Student: The target is the effector-binding domain of a transcriptional regulator.

Target sequence: MAIISKINLLEQPEQHVLSIRTTIHFNDYPDTAKQAYGVIMEYAACNGLLLSGGPFVCYHNADLENLDVEMGFPVAKSVLGNDDITGYTIPVQKAVSGIFLGAYEDTDPMMFEIIQWIIEHGYEQQGKIFNYYLNDDSRNASELLTQIVVPIK

Starting antibody Fv, each chain numbered sequentially: VH: EVQLVESGGGVVQPGGSLRLSCVASGFTFSYYFMNWVRQAPGKGLEWVAFVGRSSSFIYYAESVRGRFTISRDDSKNTVFLQMDSLRPEDTAIYYCAKNQFGILGLLFGIVFDHWGQGTLVTVSS VL: QSALTQPASVSGSPGQSITISCTGTSSDIGGSNFVSWYRQHPGEAPKAIIFDVSKRPSGISNRFSGSKFGNTASLTISGLQAEDEADYYCAALGVNTFELFGGGTKVTVL

Tutor: Every structure here is modeled, and every verdict on binding is a prediction drawn from those models, not a measurement.

Student: The first step is VH L104->D. What happens?

Tutor: It is expected to reduce affinity, so the starting design remains the incumbent. This CDR-H3 leucine rests against target Y59 and A62. Aspartate hydrogen-bonds to target Y59 and N131 but loses A62, as does VH F101. The new bonds probably cannot repay the cost of burying a charge.

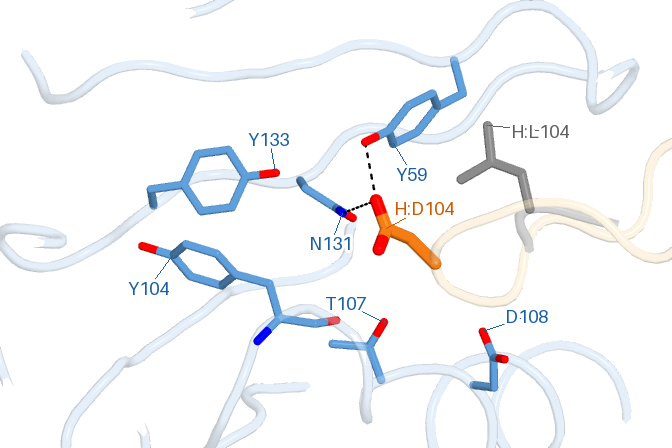
VH L104->D near target Y59 and N131, with the old side chain gray, the new one orange and target residues blue, as in all close-ups. These views use one predicted model apiece and draw its polar contacts as dashes; the description keeps to bonds found in a majority of the models.

Student: What about VL L93->M, in CDR-L3?

Tutor: That outperforms in silico and becomes the incumbent. Leucine reaches only target I119, while methionine also reaches I115 on the same helix. Its longer, flexible side chain seems to fit this hydrophobic surface better. VL F34 also picks up target Q125, and VH L107 picks up I114.

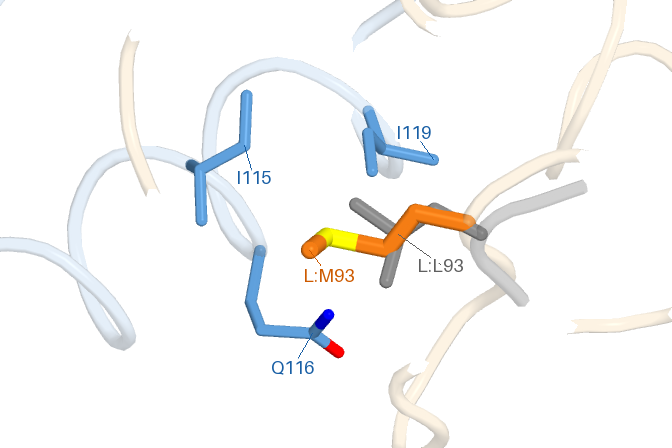
VL L93->M beside target I115, Q116 and I119.

Student: Next come VH R53->H and VH S54->N together, in CDR-H2.

Tutor: The pair is expected to enhance affinity, and both edits are carried forward. Histidine keeps arginine's hydrogen bond to the target E105 backbone and replaces the salt bridge to D108 with a hydrogen bond. Asparagine bonds to target D106, where serine had no lasting contact. Neutral donors appear to suit this acidic patch, though neither edit can be credited alone.

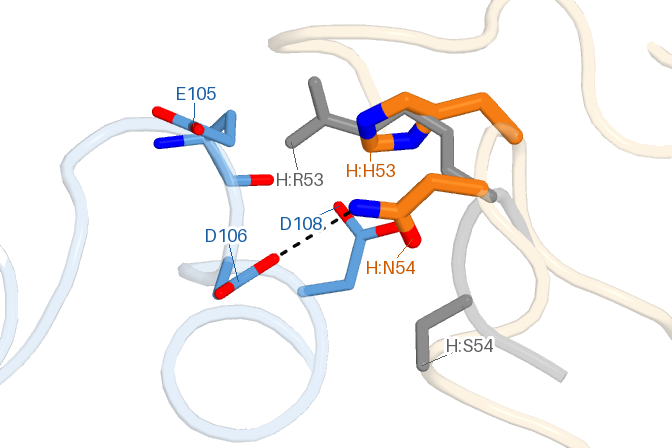
VH R53->H and S54->N with target E105, D106 and D108.

Student: And VH H53->K with VH L106->M?

Tutor: They underperform badly in silico, and the incumbent stands. Lysine only grazes target D108, giving up histidine's bonds to it and to E105. Methionine keeps target F112 but loses leucine's contacts with D108 and M111. Either edit could be responsible, but a positive charge near acidic residues is no guarantee of a salt bridge.

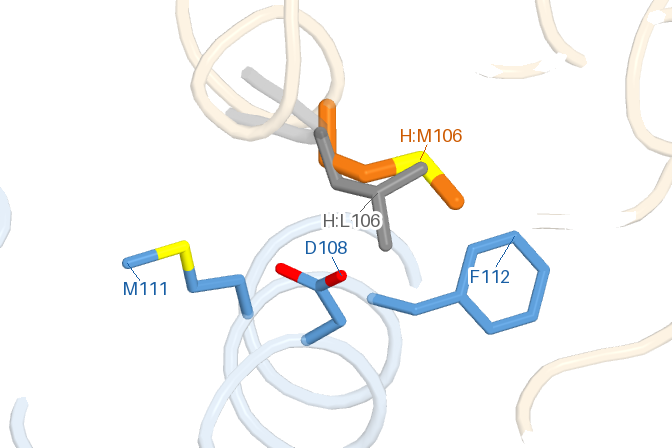
VH L106->M with target D108, M111 and F112.

Student: How does VL V95->L fare?

Tutor: Predicted affinity is essentially unchanged, so valine stays. Both side chains lie against target I119 and E120, while VL M93 slips off target F112. The extra carbon finds no new partner.

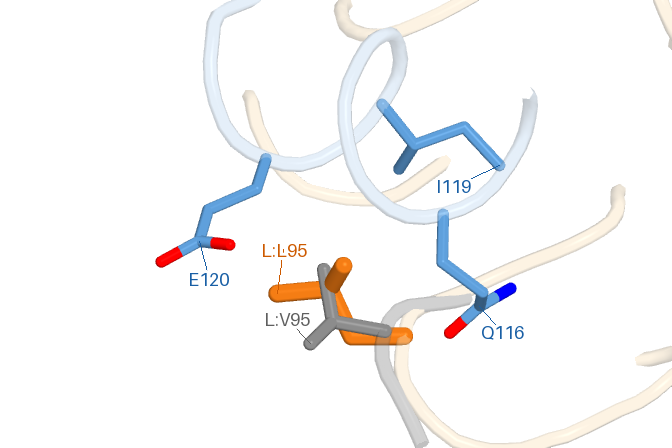
VL V95->L near target Q116, I119 and E120.

Student: What does VH G52->F do?

Tutor: The edit is expected to reduce affinity and is dropped. Glycine hardly meets target D108. Phenylalanine does press against it, but VH F33 loses that same contact, and VH L104 loses target F26 and L67. The ring may simply crowd out a neighbor while offering the carboxylate no hydrogen bond.

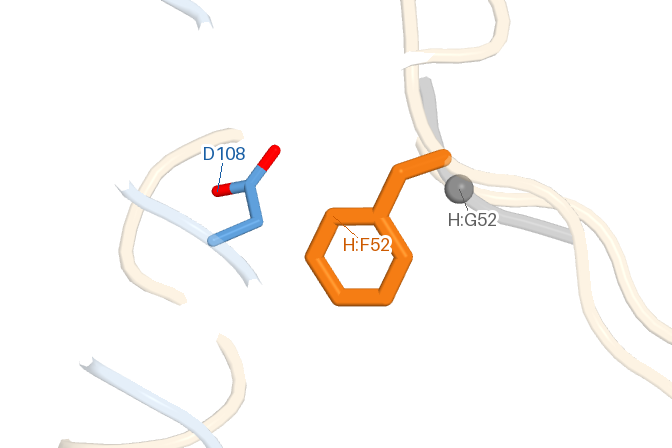
VH G52->F beside target D108.

Student: Suppose we combine VL F34->L and VL G94->Y.

Tutor: Expect a large reduction in affinity, so neither is kept. Leucine holds target I115 but lacks phenylalanine's contact with Q125. Glycine's backbone hydrogen bond to target Q116 disappears, and tyrosine merely brushes that residue. The loop may need glycine's flexibility to make the bond, although the two effects cannot be separated.

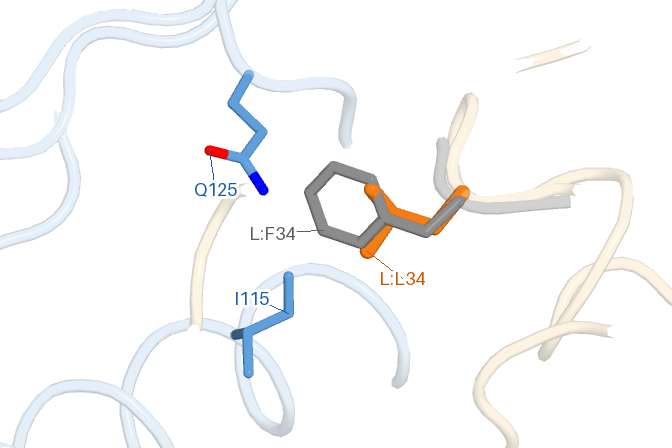
VL F34->L with target I115 and Q125.

Student: What about VH F108->L, in CDR-H3?

Tutor: It underperforms the incumbent by a wide margin in silico. Phenylalanine lies against target Y59, H60, N61, A62 and I129. Leucine touches all of these and adds G127 and K128, while VH L106 loses target D108 and M111. Perhaps the flat ring fills the site better and steadies the loop. Touching more residues need not mean a better fit.

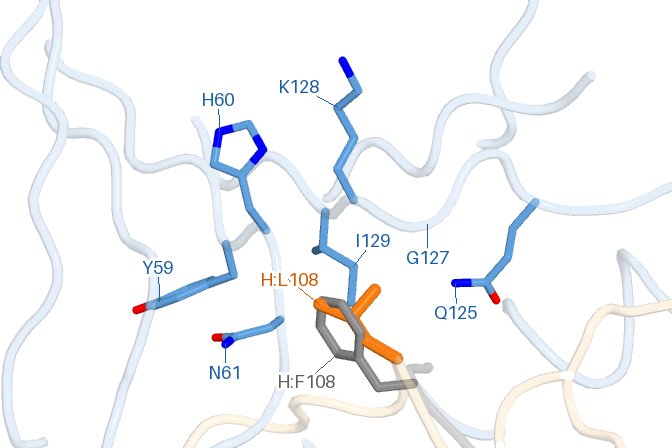
VH F108->L among target Y59, H60, N61, G127, K128 and I129.

Student: And VH Y31->F, in CDR-H1?

Tutor: Affinity is expected to fall sharply, so tyrosine stays. Both rings contact target F26, N27 and L64, but only tyrosine hydrogen-bonds to N27, which suggests its hydroxyl matters. Farther away, VH L107 loses target I114 and V150, hinting that the pose shifts.

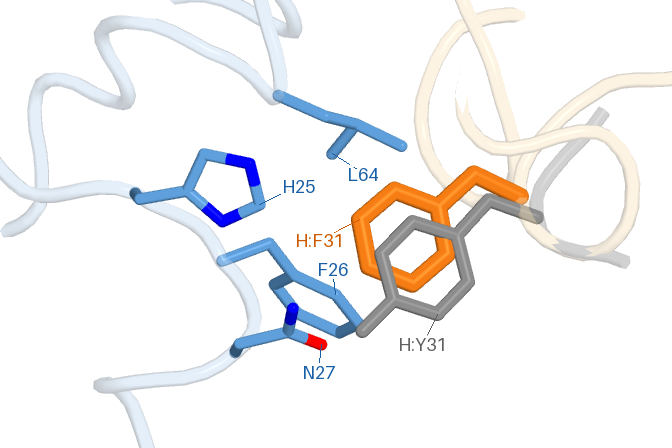
VH Y31->F with target F26, N27 and L64.

Student: How about VH S56->L?

Tutor: In silico it underperforms heavily and is discarded. Serine sits at the fringe of target D106, D108 and P109, whereas leucine settles against D106 alone. A bulky hydrophobic group probably suits this acidic spot poorly. VH L107 also loses target I114, and VL V95 loses I119.

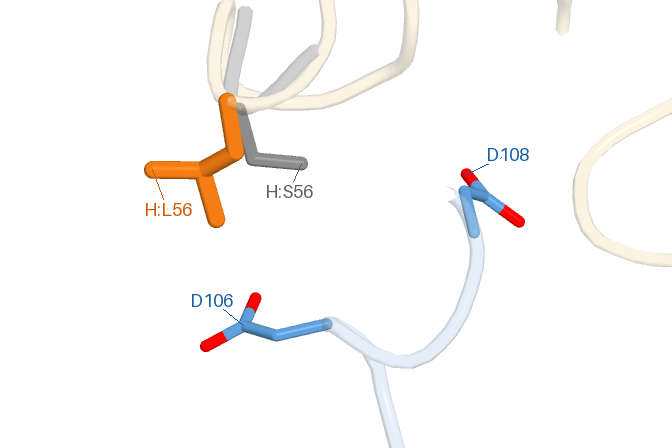
VH S56->L near target D106 and D108.

Student: Now VL N33->S together with VL M93->W.

Tutor: This pair is expected to reduce affinity greatly, leaving the incumbent in place. Asparagine leans on target E124, while serine makes no stable contact. Tryptophan touches target F112, I115 and I119, just as methionine does in the incumbent. The lost contact or the ring's bulk could be at fault, and this step cannot tell which.

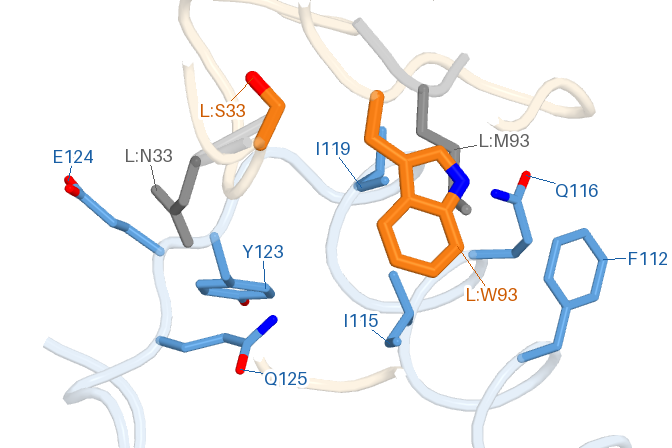
VL N33->S and M93->W with target F112, I115, I119 and E124.

Student: What happens with VH Y31->I?

Tutor: It underperforms severely in silico, and tyrosine again stays. Isoleucine keeps target F26 and L64 but loses N27 entirely, and a new hydrogen bond from VH Y32 to target E65 does not make up for it. Both replacements at this position lack the bond to N27, so hydrophobic contact alone seems insufficient.

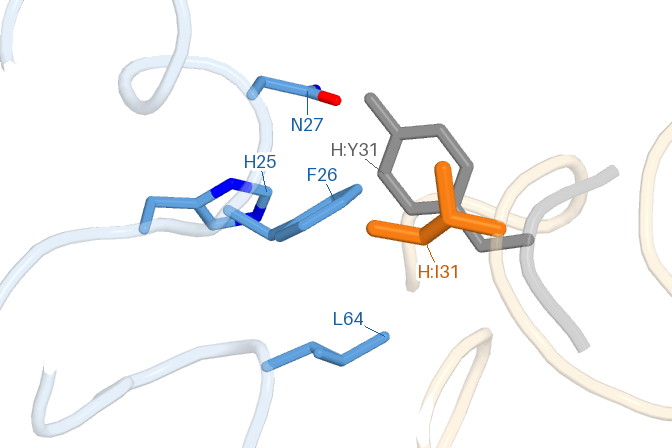
VH Y31->I with target F26, N27 and L64.

Student: And VH Y32->F with VL F34->W?

Tutor: A steep drop in affinity is predicted, so both are rejected. VH residue 32 still touches target L64, and VL residue 34 still touches I115 and Q125. VH F57 loses target D108, but VL N33 gains a hydrogen bond to the Q125 backbone and VL K68 a salt bridge to E124. These contacts do not explain so large a drop.

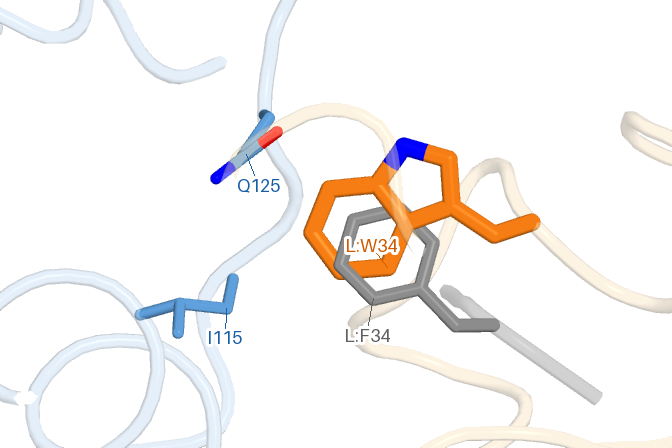
VL F34->W with target I115 and Q125.

Student: What does VH F33->Y do?

Tutor: It is expected to enhance affinity and becomes the incumbent. Phenylalanine already rests against target D108, and tyrosine keeps that contact while adding a hydrogen bond. Giving the carboxylate a donor on a ring already in place likely outweighs VH L104's loss of target F26 and L67.

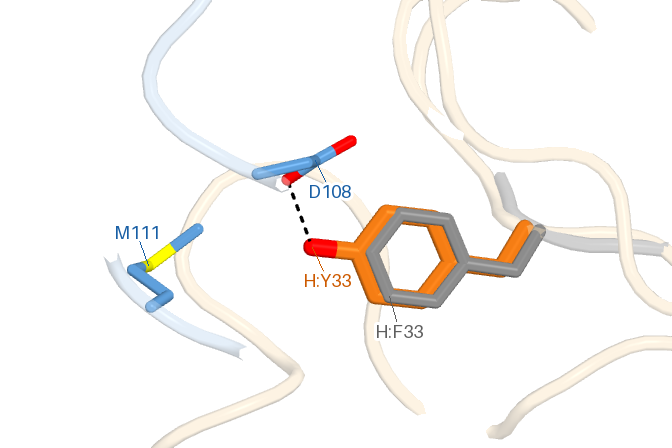
VH F33->Y with target D108 and M111.

Student: What about going back with VL M93->L?

Tutor: The reversal underperforms in silico, so methionine stays. Leucine touches target I115 and I119 but misses F112, which methionine reaches. This agrees with the earlier comparison, where methionine also covered more of the helix.

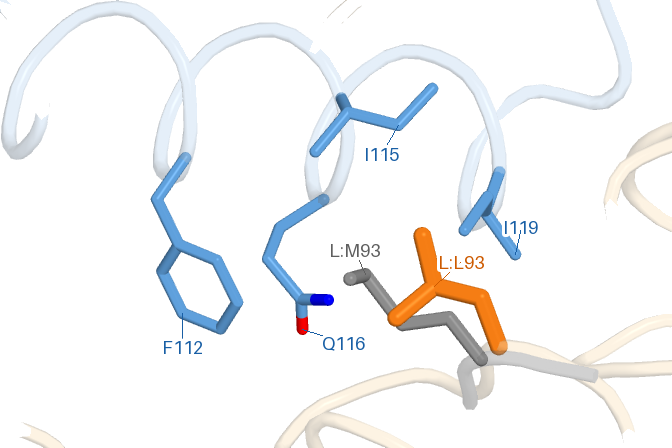
VL M93->L with target F112, I115 and I119.

Student: Which design is best overall?

Tutor: The incumbent carrying VH F33->Y, VH R53->H, VH S54->N and VL L93->M. It is expected to enhance affinity greatly over the start, and its interface is modeled with confidence.

Final sequences: VH: EVQLVESGGGVVQPGGSLRLSCVASGFTFSYYYMNWVRQAPGKGLEWVAFVGHNSSFIYYAESVRGRFTISRDDSKNTVFLQMDSLRPEDTAIYYCAKNQFGILGLLFGIVFDHWGQGTLVTVSS VL: QSALTQPASVSGSPGQSITISCTGTSSDIGGSNFVSWYRQHPGEAPKAIIFDVSKRPSGISNRFSGSKFGNTASLTISGLQAEDEADYYCAAMGVNTFELFGGGTKVTVL

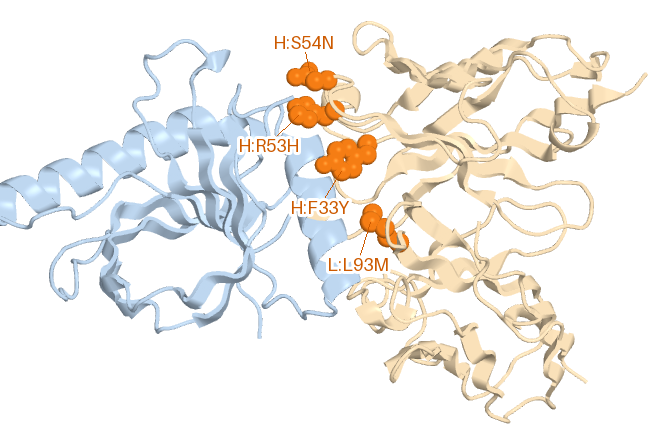
The final complex, with the target pale blue, the binder pale orange and side chains that differ from the start as orange spheres.

Student: So what does this target want from a binder?

Tutor: The predictions favor a hydrophobic core bordered by well-placed hydrogen bonds. The target helix bearing M111, F112, I115 and I119 takes nonpolar side chains, including VH F57, L106 and L107 and VL F34, M93 and F98, with methionine preferred over leucine at VL 93. Around target Y59, the models favor aromatic VH F108 and nonpolar VH L104.

At the acidic patch from target E105 to D108, they favor neutral donors. In the final model, VH Y33 and S56 bond to D108 and VH H53 to the E105 backbone, while VH N54's earlier bond to D106 is no longer seen. Elsewhere, VH Y31 supplies a ring and a hydrogen bond at target F26 and N27, VL N33 meets the loop around target E124, and the backbone at VL G94 bonds to target Q116.

The predictions argue against aspartate at VH 104, bulky hydrophobic groups at VH 52 or 56, and losing the hydroxyl at VH 31 or the ring at VH 108.